A nanobody against the SH2 domain of Grb14

The target is the SH2 domain of mouse growth factor receptor-bound protein 14 (Grb14), an adaptor in receptor signalling. Its site combines an acidic patch, a loop with accessible backbone, and one face of a helix. All structures and outcomes described here are computed predictions, untested by experiment.

Target sequence: WFHHRISRDEAQRLIIRQGPVDGVFLVRDSQSNPRTFVLSMSHGQKIKHYQIIPVEDDGELFHTLDDGHTKFTDLIQLVEFYQLNRGVLPCKLKHYC

Starting nanobody sequence: EVQLVESGGGVVQPGGSLRLSCAASGFTLSSFRMYWYRQAAGIERELIAYISPRGYTKYVDSVKGRFTISRDNSENTMYLQMNSLRAEDTGLYYCARPDSSSRYINSYPGFMKHWGQGTLVTVSS

In silico complex, binder last:
């Protein structure tokens, strides 16, 4: 589910090509912001993009997409969490692209 | 068995101070990220502050500079020092512990495993 160095447009094309079923997703590098990632997902016949930003807590770096309410040490934990919990997402993550 | 007991709530005037205690039993308090929440009437519980196992503290903006979280590991007790109290600080105050000290941090109240019964703080003139 992780895609190195793909653009927003490439991510949208990949998801549309797979079929824009709710919960189809990928994670990619942000091309505009260093150390930032993007979760791209299908919901409601649209492709939505959520920034995963770095945050620090007690001297450690974490990933967050909900403004620091939920913070993960790695992207694997982040994806596994949102496959089980909707959180701030419009639906759970289901099928990776 | 895990228990949390809050105390120290009361009635104070605006600008006053209170110190809340959270006595923990059945676990070592310093092994967990420990949280303070408050609940005003008709509102969901809201995060106030937490303290990490290593003692790192974090506060929501509305209480920064007024509230201080601390702990005494020898007494297995966490504290919340509340200064410059306002009417908006009125509510039921809870301490909480998450399910585990997992590799991720979740500060939403729905992911807290253990709660105290709460202690009431009333700020009125």
């Amino acid at each position: 589910w992780f895609h190195h160095r793909i653009s927003r447009d490439e991510a949208q094309r990949l998801i549309i090509r797979q079929g824009p079923v709710d919960g189809v997703f990928l994670v990619r590098d942000s091309q505009s912001n260093p150390r930032t990632f993007v979760l791209s997902m299908s919901h409601g016949q649209k492709i939505k993009h959520y920034q995963i930003i770095p945050v620090e807590d007690d001297g450690e770096l974490f990933h967050t997409l909900d403004d620091g309410h939920t913070k993960f040490t790695d992207l694997i934990q982040l994806v596994e969490f949102y496959q089980l919990n909707r959180g701030v997402l419009p639906c759970k993550l289901k099928h990776y692209c | 068995e895990v228990q949390l007991v809050e105390s120290g709530g009361g009635v104070v005037q605006p600008g006053g101070s209170l110190r809340l205690s959270c006595a923990a039993s059945g676990f070592t308090l310093s092994s967990f990220r420990m949280y303070w929440y408050r609940q005003a009437a008709g509102i969901e519980r809201e995060l106030i502050a937490y303290i990490s196992p290593r003692g790192y503290t974090k506060y929501v903006d509305s209480v920064k500079g007024r509230f201080t979280i601390s702990r005494d590991n020898s007494e297995n007790t966490m504290y919340l020092q509340m200064n410059s109290l306002r009417a908006e600080d009125t509510g039921l105050y809870y301490c909480a512990r998450p399910d585990s000290s997992s590799r991720y941090i979740n500060s939403y109240p729905g992911f807290m495993k253990h709660w105290g019964q709460g202690t009431l703080v009333t700020v009125s003139s």

Residues are numbered sequentially along each chain, without an antibody scheme. In the starting model, the binder's Arg33 in CDR1 and Tyr50, Ser52, Arg54 and Tyr56 in CDR2 gather around target Asp57 and Asp58. CDR3 runs along the target loop from His69 to Phe72 and reaches Phe81 on the helix. Each mutant is made from, and compared with, the best design so far, called the reference.

With Tyr56Lys, predicted binding goes down sharply. In the reference, this CDR2 tyrosine lies against target Asp57 and Asp58. A lysine might seem a natural partner for these acids, yet the mutant has no reliably modelled position on the target. The broad ring probably supplies a fit that a flexible, charged chain cannot.

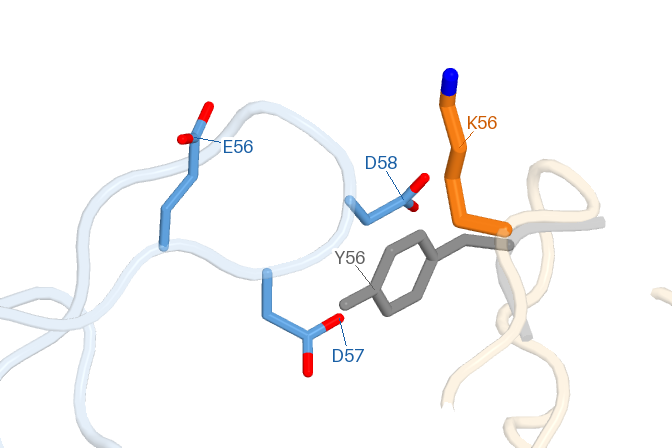
Tyr56Lys, with the old side chain in gray, the new one in orange, and target Glu56, Asp57 and Asp58 in blue. Each close-up shows one of several predicted models, with close polar atoms joined by dashes; the description keeps to bonds found in a majority of the models.

For the Phe111Arg mutant, binding is expected to deteriorate. The CDR3 phenylalanine rests on target Phe81 and Asn85, while arginine still touches Phe81 and forms a hydrogen bond to Asn85. That bond apparently does not repay the loss of contact between aromatic rings, and Phe111 stays.

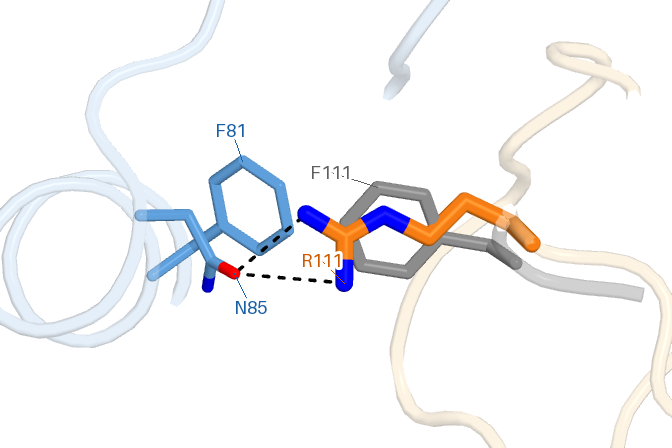
Phe111Arg beside target Phe81 and Asn85.

Ser107Leu is worth a look because it hardly moves predicted binding. This CDR3 serine forms a backbone-to-backbone hydrogen bond with target His69. Leucine preserves the bond and adds packing against the histidine, but the extra contact brings no clear benefit, so serine is retained.

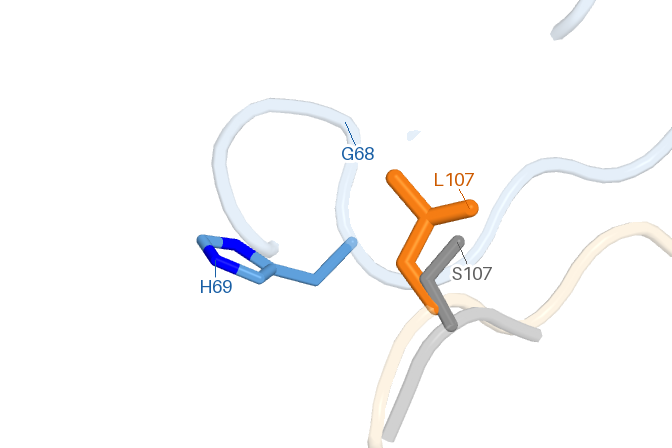
Ser107Leu beside target Gly68 and His69.

When Ile105Asp is modelled, the complex is strongly destabilized. The CDR3 isoleucine nestles against target Asp57, Phe62 and Lys71, and its backbone bonds to that of Lys71. With aspartate, no dependable arrangement emerges. The change removes nonpolar surface and would put a negative charge near Asp57, either of which could be costly.

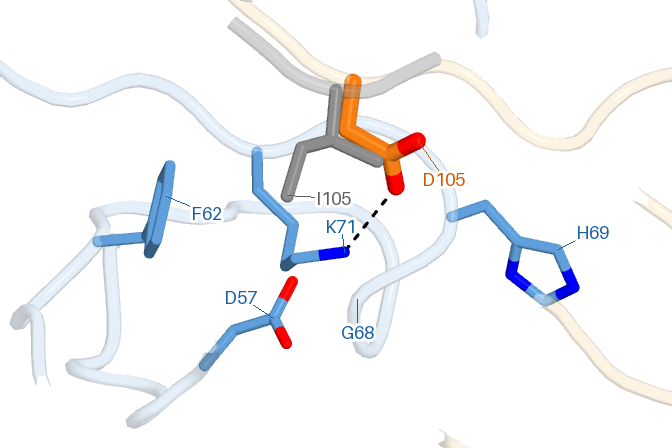
Ile105Asp among target Asp57, Phe62, Gly68, His69 and Lys71.

Ile105Arg leaves the binder's predicted hold far looser than that of the reference. Arginine could in principle pair with target Asp57, but no convincing complex replaces the one in which isoleucine meets Phe62 and Lys71. Since both charges fare badly, the position seems to need hydrophobic packing.

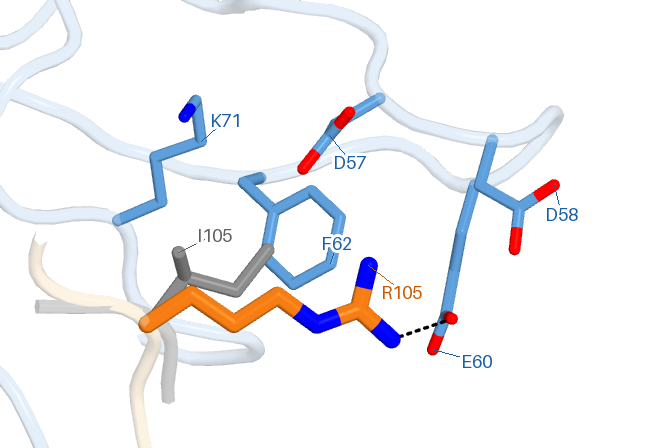
Ile105Arg among target Asp57, Asp58, Glu60, Phe62 and Lys71.

The Tyr56Pro mutant falls far short of the reference in computed binding. It gives up the aromatic ring that covers target Asp57 and Asp58, and its placement becomes uncertain. Proline also restricts the backbone and may distort CDR2, although loss of the ring alone could account for both this result and the one with lysine.

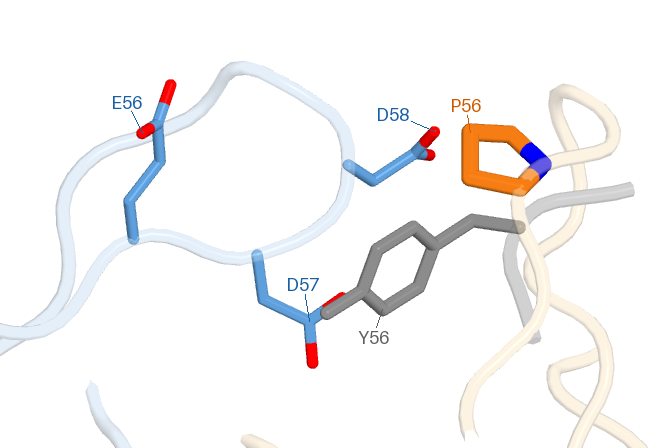
Tyr56Pro beside target Glu56, Asp57 and Asp58.

With Arg103Ser, predicted binding stays about where it is. This CDR3 arginine only grazes target Phe62, Thr73, Asp74 and Gln77. Serine makes a hydrogen bond to Gln77, while elsewhere binder Phe111 loses contact with target Asn85. These small differences may offset each other or simply matter little, and the change is not adopted.

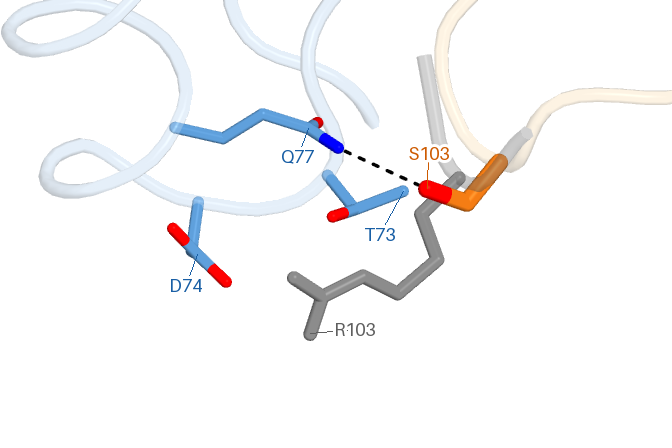
Arg103Ser near target Thr73, Asp74 and Gln77.

For the Tyr56Arg mutant, binding is predicted to deteriorate severely. Arginine offers a flat, positively charged group in place of the ring on target Asp57 and Asp58, but yields no trustworthy bound structure. Together with the lysine result, this suggests that nearby acids are not reason enough to trade a well-seated aromatic residue for a basic one.

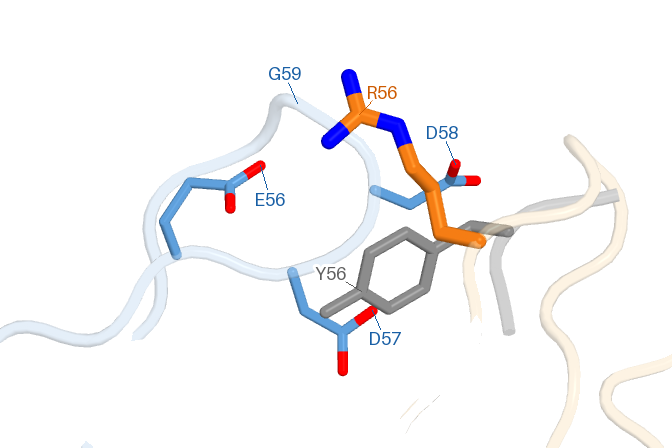
Tyr56Arg beside target Glu56, Asp57, Asp58 and Gly59.

Ile105Ser deserves a look because it greatly impairs predicted binding. Serine is uncharged and could still offer its backbone to target Lys71, yet the mutant cannot be placed with confidence. The likely deficit is the isoleucine's nonpolar bulk against Asp57, Phe62 and Lys71, which may also hold the backbone bond in register.

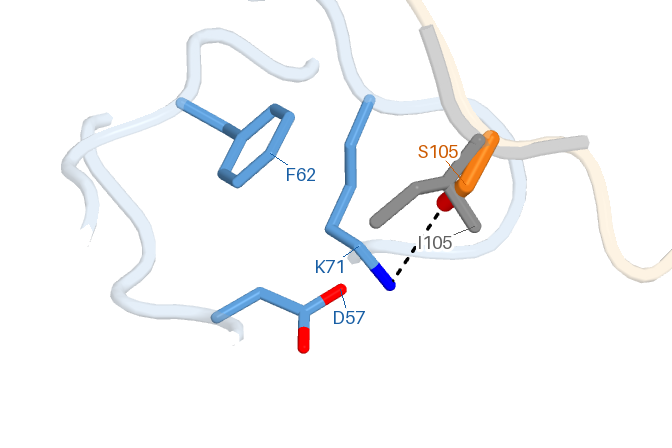
Ile105Ser among target Asp57, Phe62 and Lys71.

When Arg103Asn is modelled, the stability of the complex is essentially unaffected. Where arginine makes only glancing contact, asparagine rests against target Thr73 and hydrogen-bonds to Gln77. As with serine, closer contact gives no clear advantage, which suggests that this side chain contributes little. The reference keeps Arg103.

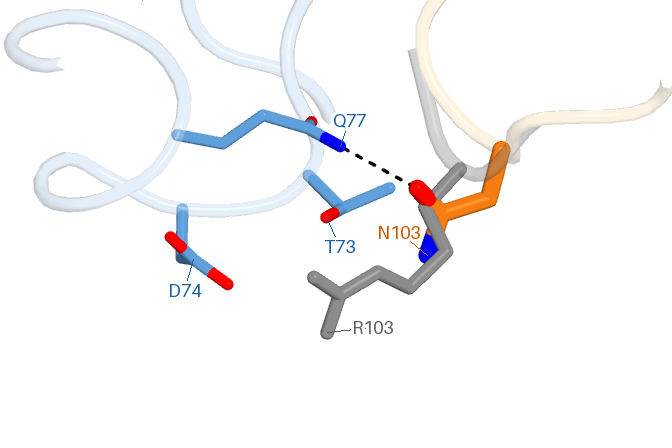
Arg103Asn near target Thr73, Asp74 and Gln77.

Ser107Tyr leaves the predicted hold on the target much looser. The reference pairs its backbone here with target His69, whereas the mutant has no well-defined binding mode. Given that leucine is tolerated, the larger, rigid ring may be more than this stretch of CDR3 can accommodate while staying paired.

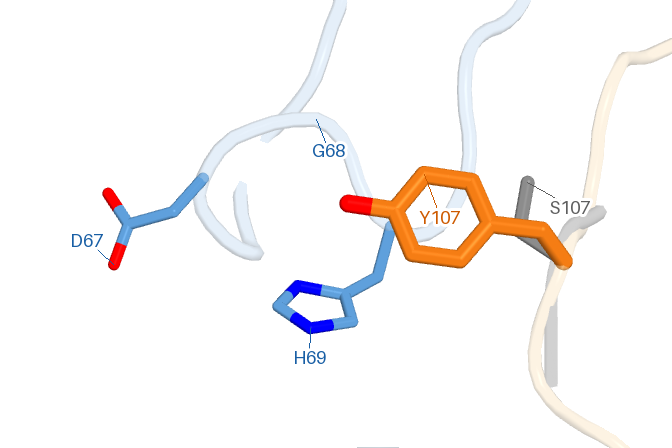
Ser107Tyr beside target Asp67, Gly68 and His69.

The Tyr108Trp mutant outperforms the reference in predicted binding. The CDR3 tyrosine hydrogen-bonds to target Asp66 and lies against His69. Tryptophan keeps both interactions, adds a hydrogen bond to Thr70, and extends the packing to Asp66 and Val88. Its larger ring system seems to cover this surface more fully while still providing a hydrogen-bond donor. This mutant becomes the reference.

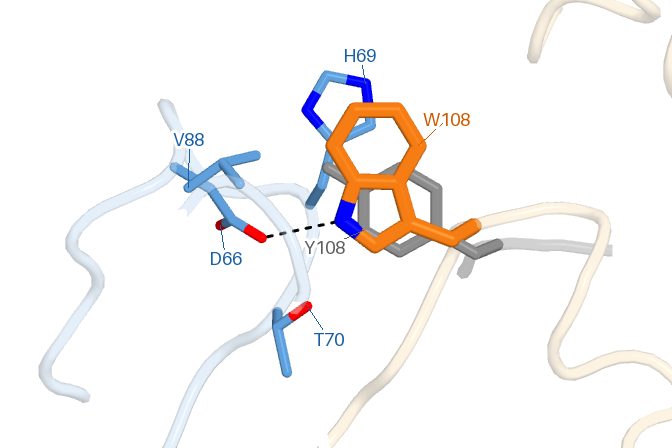
Tyr108Trp among target Asp66, His69, Thr70 and Val88.

With Trp108Pro, computed binding drops steeply. Proline has neither the reach nor the donor group to reproduce the tryptophan's contacts with target Asp66, His69, Thr70 and Val88, and no reliable complex is obtained. Its constrained backbone may also disturb the neighbouring part of CDR3.

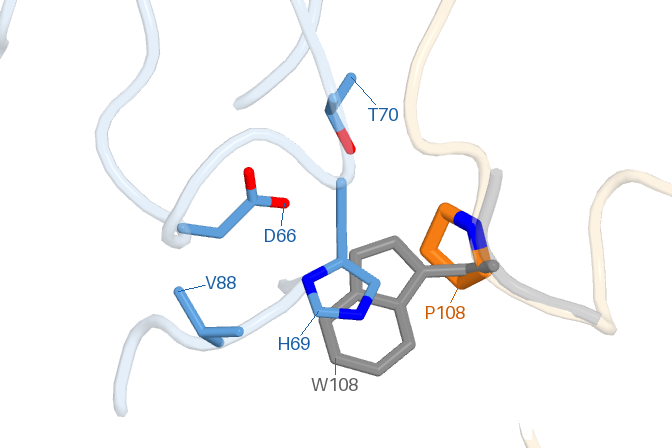
Trp108Pro laid onto the earlier design's pose, with target Asp66, His69, Thr70 and Val88.

For the Lys58Leu mutant, binding is expected to improve. The binder's Lys58, in CDR2, sits close to target Lys71, bringing positive charges together. Leucine is neutral and only brushes target Asp57 and Lys71, so the gain more plausibly comes from relieving repulsion than from new packing. The change joins Tyr108Trp in the reference.

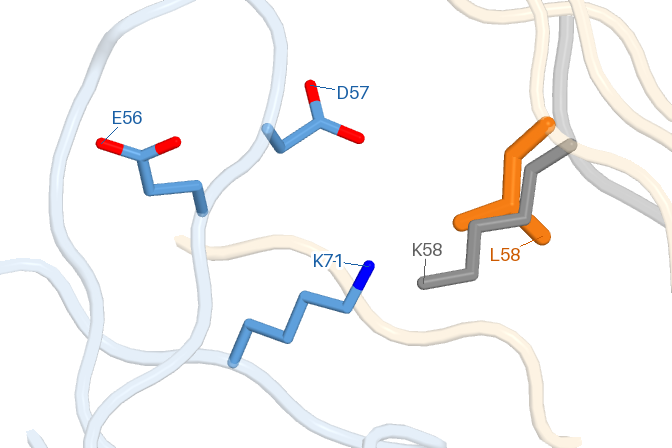
Lys58Leu near target Glu56, Asp57 and Lys71.

Ile105His merits attention because it badly weakens predicted binding. Histidine keeps the backbone bond to target Lys71 and the contact with Phe62, but loses the isoleucine's packing against Asp57 and Lys71. Binder Tyr104 also loses contact with target Thr70. Hydrogen bonds gained from binder Ser52 to target Asp58, and from binder Ser107 to the backbone of target His69, do not compensate. A flat, polar ring appears to fill this space poorly compared with a branched aliphatic chain.

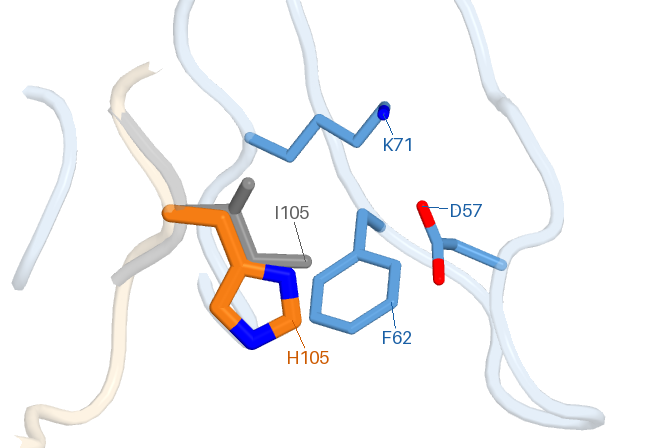
Ile105His among target Asp57, Phe62 and Lys71.

When Arg33Lys is modelled, the complex is greatly destabilized. Both arginine and lysine form a salt bridge from CDR1 to target Asp57, so the contacts do not explain the loss. Arginine's longer reach and planar spread of hydrogen-bond donors may matter, but that is conjecture.

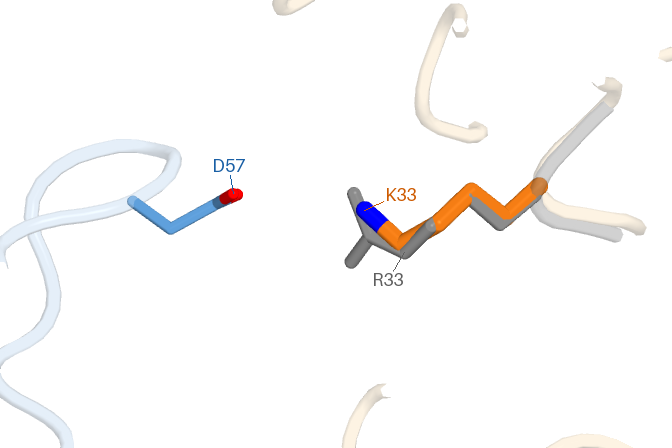
Arg33Lys beside target Asp57.

Trp108Gly leaves the binder's predicted grip far weaker. In the current reference, the tryptophan hydrogen-bonds to target Asp66 and Thr70 and leans on His69. Glycine removes the side chain, and the bound position becomes uncertain. That flexible glycine and rigid proline both fare so poorly points to the missing ring as a shared cause.

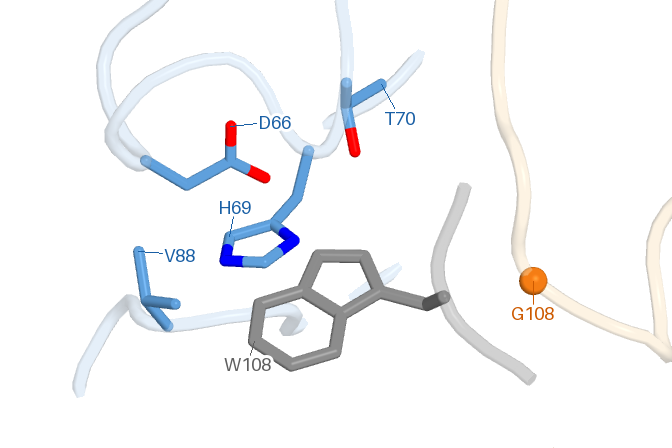
Trp108Gly among target Asp66, His69, Thr70 and Val88.

The Ser107Arg mutant underperforms the reference by a wide margin in computed binding. In this reference, serine both touches target His69 and bonds to its backbone, while arginine gives no credible docked structure. Like tyrosine, it reaches farther than leucine and may be too large here, with its charge a possible further burden.

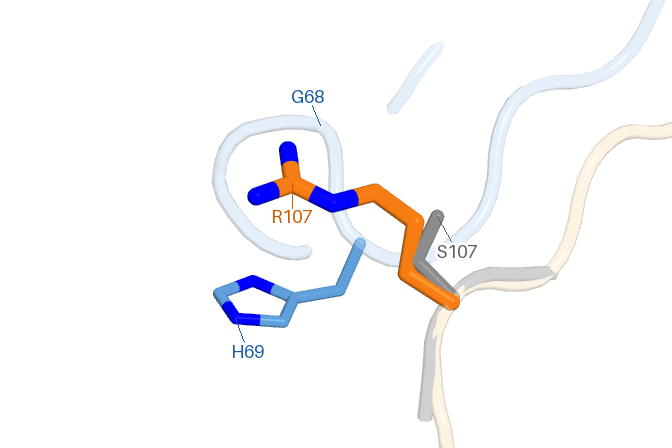
Ser107Arg beside target Gly68 and His69.

The best design overall is Lys58Leu + Tyr108Trp. It is predicted to bind better than the starting nanobody, and its interface is modelled with moderate confidence.

Final nanobody sequence: EVQLVESGGGVVQPGGSLRLSCAASGFTLSSFRMYWYRQAAGIERELIAYISPRGYTLYVDSVKGRFTISRDNSENTMYLQMNSLRAEDTGLYYCARPDSSSRYINSWPGFMKHWGQGTLVTVSS

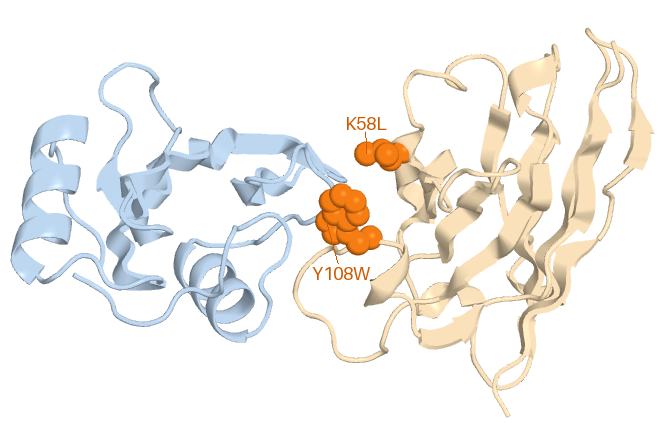
The final complex, with the target in pale blue, the binder in pale orange, and the side chains from Lys58Leu + Tyr108Trp as orange spheres.

Against this target, the predictions favor a CDR3 whose backbone pairs with target Lys71 and His69 through binder positions 105 and 107, supported by well-fitted side chains. Position 105 prefers nonpolar isoleucine to every charged or polar replacement tried. Position 108 calls for a large aromatic residue that can donate a hydrogen bond, with tryptophan ahead of tyrosine, and position 111 does better with phenylalanine than arginine against target Phe81. Position 107 accepts serine or leucine, and position 103 tolerates several polar side chains.

At the acidic patch, the predictions favor arginine at binder position 33, tyrosine at 56, and neutral leucine at 58, near target Lys71. Binder Tyr50, Arg54, Tyr104 and Asn106 also make contact, though their preferences are untested. The changes to avoid are removing the rings at 56 and 108, placing tyrosine or arginine at 107, and treating lysine as equivalent to arginine at 33. Although part of the site is acidic, every exchange of a well-packed side chain for a positive charge lowers predicted binding.